Residue replacements in a nanobody modelled against thioredoxin

The target was thioredoxin, with the sequence: MAVAVTTDQTFENDTAKGVTLTDFWATWCGPCRMQSPVVEQLSQEMDNVTFNKMDVDQNPNTAQQFGIMSIPTLLVKKDGEVVDSIVGYHSKEQLQKILDQYL

The starting nanobody, numbered sequentially along its chain, was: DVQLQESGGGLVQAGGSLRLSCAASGSILTFDTGGWWRQAPGKEREFVARILKDGTISLADSVKGRFTISIDSAENTLALQMNRLKPEDTAVYYCFAASENMYWGQGTQVTVSS

This is the structural model for those sequences.
């Protein structure tokens, strides 16, 4: 599965059901260049999680609404409710272990 | 650890000008990006202007040709020059700066009367 683009307008719908992970990133964010490929790779391996990405430079309202103060941040929701917020770079194995807790 | 403080807001008649300034407690030259967003009552915060560390500038379509963003490194400020103001420019204007961490100012009110 590919990482889908989500926006301020679609985020609520895109994260409403199941376990979702959303990669909050921006083009000016150096560490995001390391994190985003890991998220993409994980999306190919975990069929039971929906993976999204949101450019916070183009979509500032969602990051503000959820108190996201730094990037990269991976926001985890289960059935529409925030269950985790993963700040800073994490490996594929670390993320898989974290996501397994919510499945 | 970085604080941003906006100034320069106020009441102005349509067609007038205002200059907003954003002072940073740390060096503004360390940020990868700086900019201005605005929020009108009952609406979502929307993009106005951005300047990247390399000098690349982006403006919302609604303000192109009227607003100018700049960095004054000597004063350590991010500025927004707003010309030919319209009532629809009425909003709270927020300064934004970021690298790994994202910082927002508290906002300054701009009110444009017809």

All structures were computed models, and the binding outcomes drawn from them were predictions rather than measurements.

The first step evaluated D54S in CDR2 of the binder. The starting design, which served as the template, could not be placed reliably on the target, so Asp54 had no assignable partner. The variant was predicted to bind more weakly than the template. Its placement was also uncertain, leaving no structural explanation.

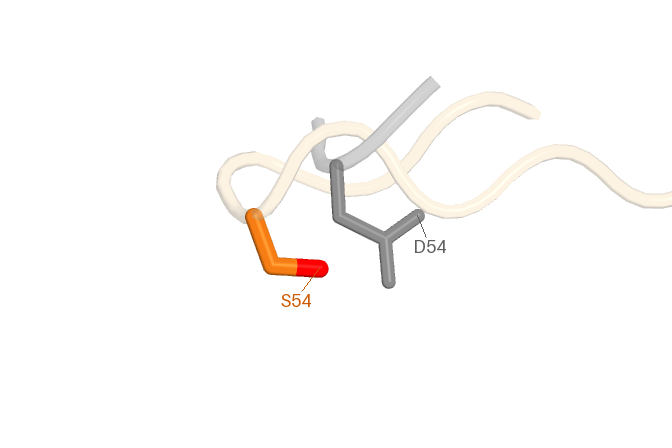
Close-up of D54S, with the old side chain gray and the new one orange; target residues, blue in other close-ups, are too distant to be drawn. Here and below, any dashes link polar atoms that lie close in one sampled model; the description keeps to bonds found in a majority of the models.

The next replacement, E100R, reversed the charge of Glu100 in CDR3, whose contacts were likewise unknown. Predicted binding was worse than that of the template. No dependable binding mode emerged, and the glutamate was retained.

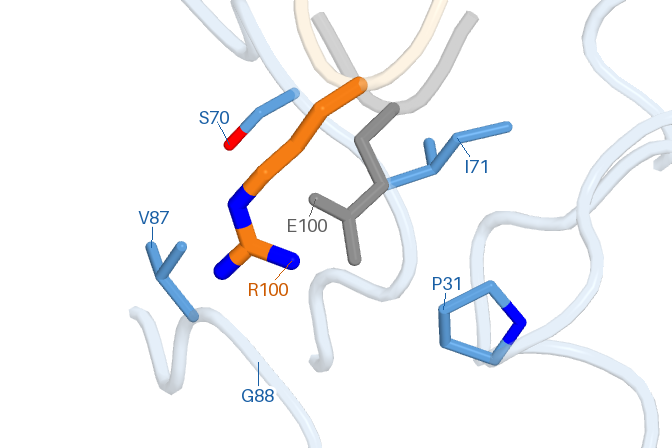
E100R with target residues Pro31, Ser70, Ile71, Val87 and Gly88.

D32M exchanged Asp32 of CDR1, also without a defined partner, for a flexible nonpolar side chain. Computed binding was diminished by it. The complex remained unresolved and offered no reason for the loss.

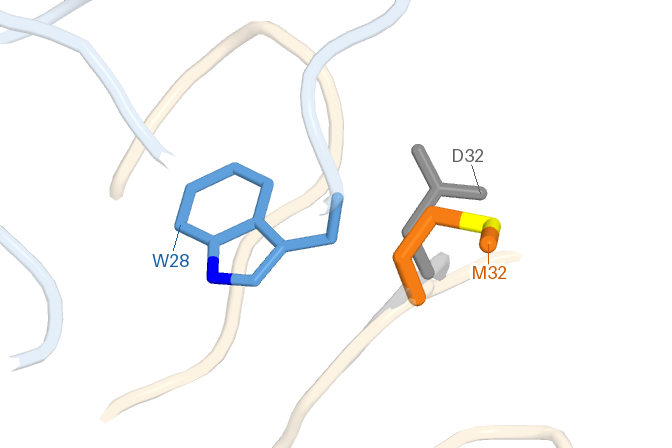
D32M beside target Trp28.

F96Y added a hydroxyl to Phe96 at the base of CDR3, where no contacts could be assigned. This binder was expected to bind more weakly than the template. It too lacked a settled orientation, and the starting sequence stayed in use.

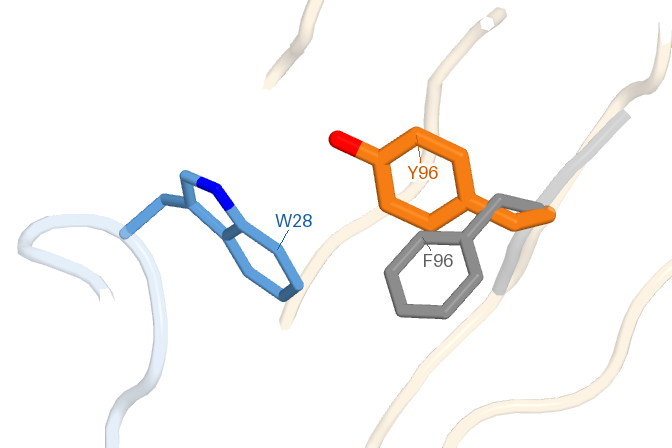
F96Y and target Trp28, with the earlier binder superimposed on the variant's pose.

The following step combined T33V in CDR1 with F96L and N101R in CDR3, at positions with no established contacts. Modelled binding was better than that of the template, and all three replacements were carried forward. The binder now adopted a defined position, with Val33 against target Trp28 and Arg101 against target Met69, while Leu96 made no consistent contact. Valine has a methyl where threonine has a hydroxyl, which plausibly suited the indole ring, and the aliphatic stem of arginine can lie along a methionine. The gain could not be assigned to any one replacement.

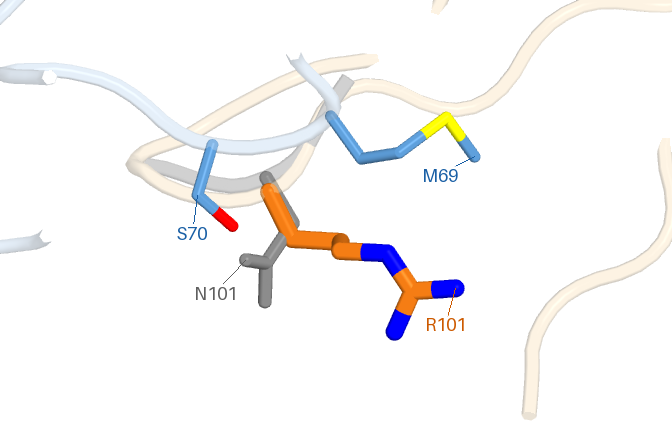
N101R with target Met69 and Ser70.

E100L was examined on this new template, in which Glu100 rested on target Pro31 and formed a main-chain hydrogen bond with the backbone of target Ile71. The replacement reduced predicted binding, and the defined complex was lost. Leucine could in principle have made the same backbone bond, which suggested that the charge or unbranched shape of glutamate mattered.

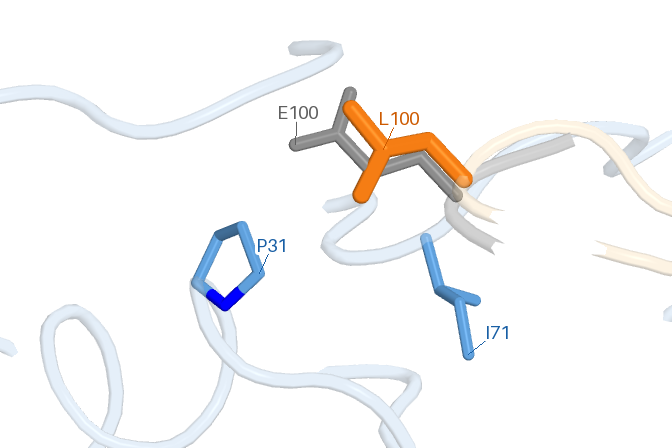
E100L with target Pro31 and Ile71.

V33I added one carbon to Val33, which lay against target Trp28. The variant was predicted to bind far more weakly than the template and could no longer be positioned reliably. So large a penalty for so conservative a replacement implied that there was little spare room beside the indole.

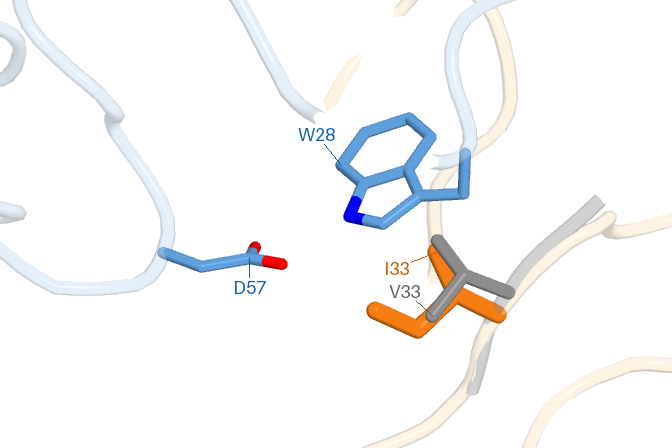
V33I with target Trp28 and Asp57.

A98G removed the methyl group of Ala98 in CDR3, another residue in contact with target Trp28. Computed binding was worse than that of the template, and the orientation became uncertain. The methyl probably supplied useful nonpolar contact, although glycine may also have loosened the loop.

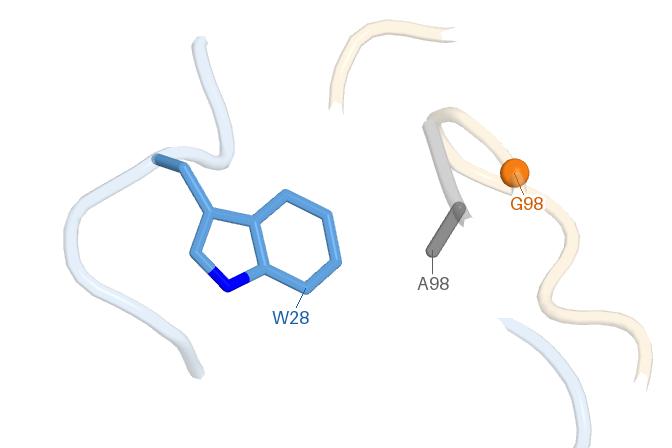
A98G beside target Trp28.

V33L, L52W and A98W together enlarged side chains from all three CDRs, each of which touched target Trp28. Predicted binding was greatly diminished, with no credible arrangement of the two proteins remaining. Crowding around the target tryptophan was the likely cause, but the individual effects were not separable.

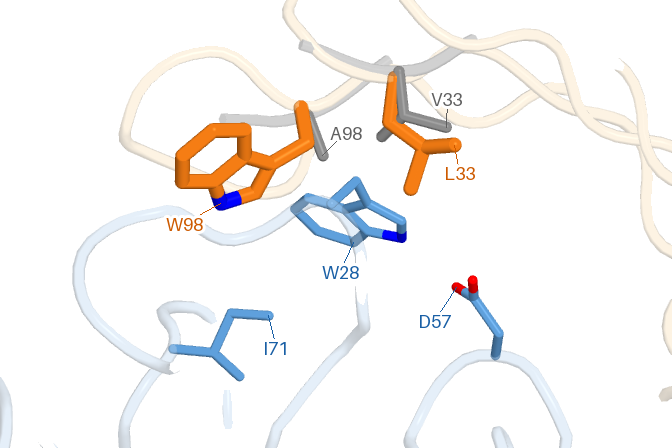
A98W and V33L with target Trp28, Asp57 and Ile71, the variant superimposed on the template's pose.

L52F alone placed an aromatic ring in CDR2, where Leu52 had met target Trp28. This binder was expected to bind more weakly than the template, and its contacts could not be resolved. Although aromatic rings often pair well, the larger, flat phenyl group apparently fitted this site less well than leucine.

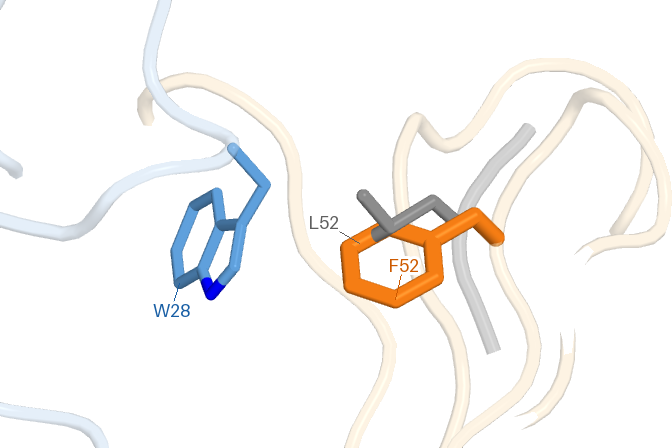
L52F beside target Trp28.

D32V, R50Y and E100K were then introduced together. In the template, Asp32 grazed target Trp28, Arg50 of CDR2 lay against target Asp57 and formed a salt bridge with it, and Glu100 engaged target Pro31 and Ile71. Modelled binding was far worse than that of the template, and no clear binding mode survived. Tyrosine could not supply the salt bridge, but the changes at the two acidic positions may also have contributed.

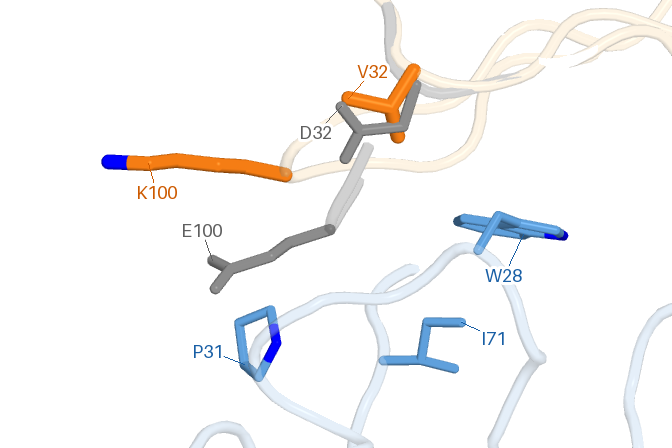
E100K and D32V with target Trp28, Pro31 and Ile71, the variant overlaid on the template's pose.

D32E kept the charge of Asp32, which only brushed target Trp28, and lengthened it by a methylene. Predicted binding was enhanced, and the variant became the template. Glu32 still made only marginal contact with the tryptophan, so the contacts did not explain the gain.

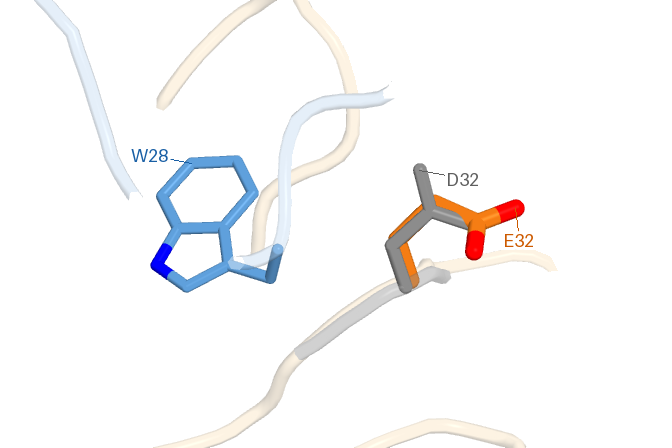
D32E beside target Trp28.

The next step evaluated R50K, at the arginine that both leaned on target Asp57 and paired with its charge. This binder was predicted to bind far more strongly than the template and took its place. Lys50 preserved the salt bridge without the accompanying packing. Elsewhere in the binder, Arg101 drew back to a light touch on target Met69, and Glu32 now rested against target Trp28. The compact ammonium group may have satisfied the aspartate while letting the neighboring loops settle better than the broad guanidinium had.

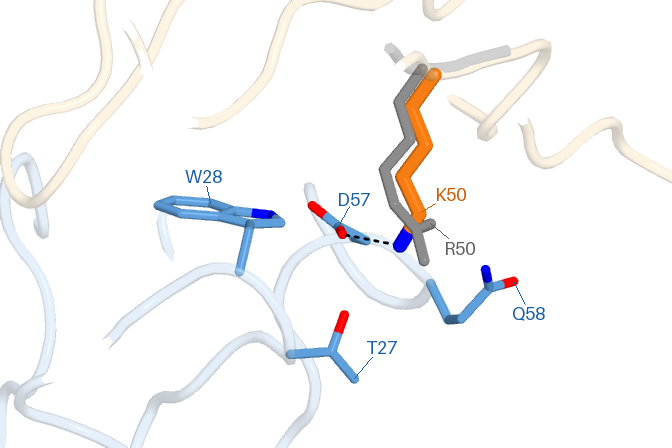
R50K with target Thr27, Trp28, Asp57 and Gln58.

E32D, K50H and R101V shortened three side chains at once. Glu32 had contacted target Trp28, Lys50 had paired with target Asp57, and Arg101 had skimmed target Met69 and Ser70. Computed binding was far worse than that of the template, and the binder had no trustworthy placement. Histidine, mostly uncharged at neutral pH, was probably a poor partner for the aspartate, although the step also undid the favorable D32E and did not isolate R101V.

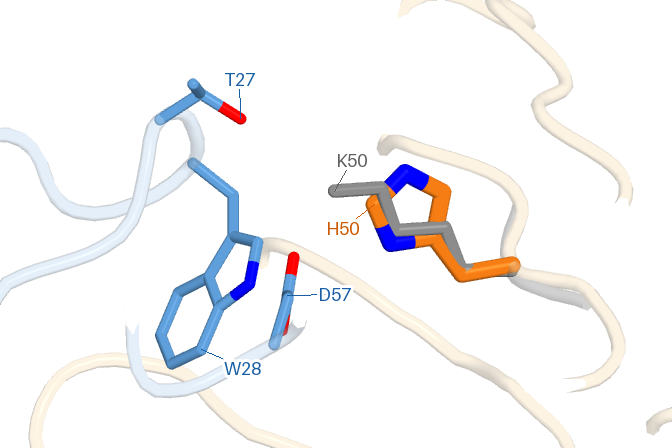
K50H with target Thr27, Trp28 and Asp57.

V33F introduced a phenyl ring where Val33 adjoined target Trp28. Predicted binding was sharply diminished, and the complex lost its definition. As with isoleucine, and with leucine in combination, the result pointed to a space too small for side chains larger than valine.

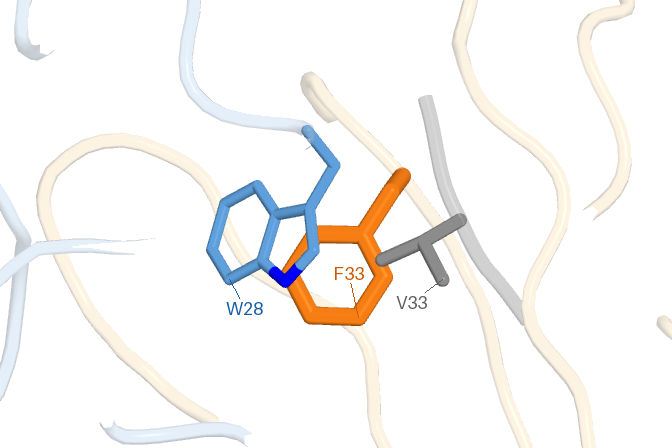
V33F beside target Trp28.

E100R was evaluated again, now in a template where Glu100 lay on target Pro31 and bonded to the backbone of target Ile71. The variant was expected to bind more weakly than the template. Arg100 retained both interactions, so lost contacts did not account for the decline. A longer-range preference for negative charge was possible and would agree with the other replacements tried there.

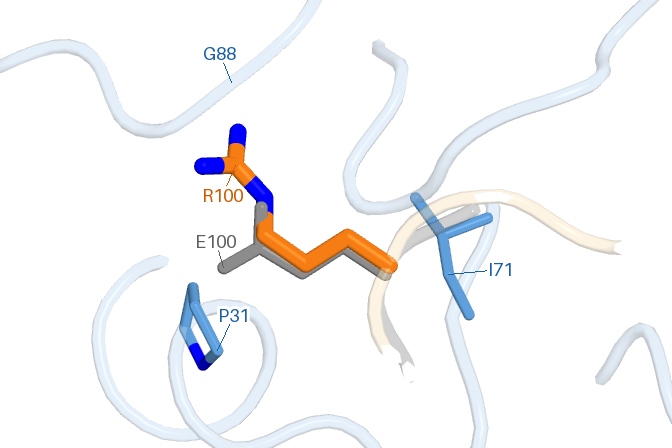
E100R with target Pro31, Ile71 and Gly88.

K50R, E100G and R101P were applied together, altering the lysine paired with target Asp57, the glutamate at target Pro31 and Ile71, and the arginine lightly touching target Met69 and Ser70. Modelled binding was worse than that of the template. Arg50 kept the salt bridge, regained its packing against the aspartate and added a hydrogen bond to target Thr27. Gly100 lost the proline contact but kept the bond to target Ile71, and its backbone formed another to target Ser70. Pro101 remained peripheral, and binder Met102 gained contact with the same serine. The added contacts apparently did not offset the cost of the replacements, plausibly because both arginine at position 50 and removal of Glu100 had been less favorable on their own.

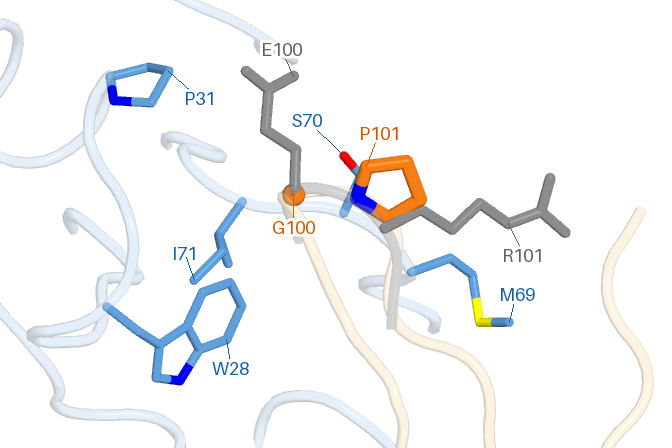
E100G and R101P with target Trp28, Pro31, Met69, Ser70 and Ile71.

The best design overall was therefore the template established by R50K. It carried D32E, T33V, R50K, F96L and N101R, had a confidently modelled interface, and was predicted to bind far better than the starting nanobody.

Its sequence was: DVQLQESGGGLVQAGGSLRLSCAASGSILTFEVGGWWRQAPGKEREFVAKILKDGTISLADSVKGRFTISIDSAENTLALQMNRLKPEDTAVYYCLAASERMYWGQGTQVTVSS

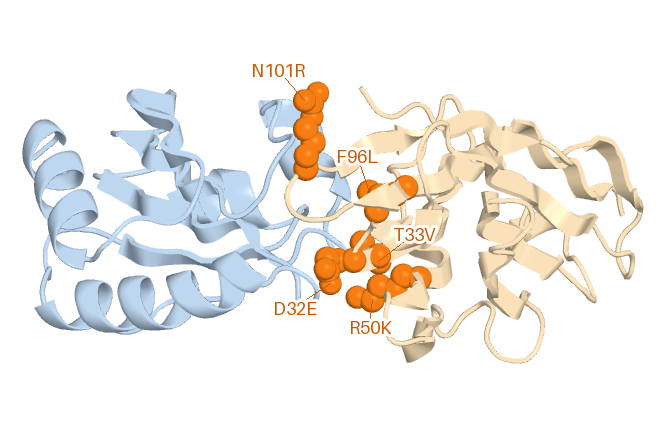
The whole final complex, with the target pale blue, the binder pale orange and the side chains that differ from the start as orange spheres.

Taken together, the predictions favored a binder that surrounded target Trp28 with closely fitted side chains: the nonpolar Val33, Leu52, Ala98 and Met102, joined by glutamate rather than aspartate at position 32. They also favored a positive charge at binder position 50 opposite target Asp57, with lysine well ahead of arginine. In CDR3, Glu100 and Met102 made backbone hydrogen bonds to target Ile71 and Met69 respectively, while packing against target Pro31 and Met69.

The binder's framework completed the modelled interface, although its preferences went untested. Trp37 lay against target Asp57 and Pro60 and hydrogen bonded to the backbone of the former. Arg45 rested on target Pro60 and Gln64 and bonded through its backbone to target Asn61. Glu44 also touched that asparagine, but sat near the like charge of target Asp8.

The predictions argued against anything larger than valine at binder position 33, aromatic bulk at position 52, glycine at position 98, and replacement of Glu100 by leucine or a basic residue. Tryptophan at position 98 and uncharged residues at position 50 also fared poorly, though only tried in combinations. On this surface, the models rewarded appropriate size and charge over added bulk or additional contacts.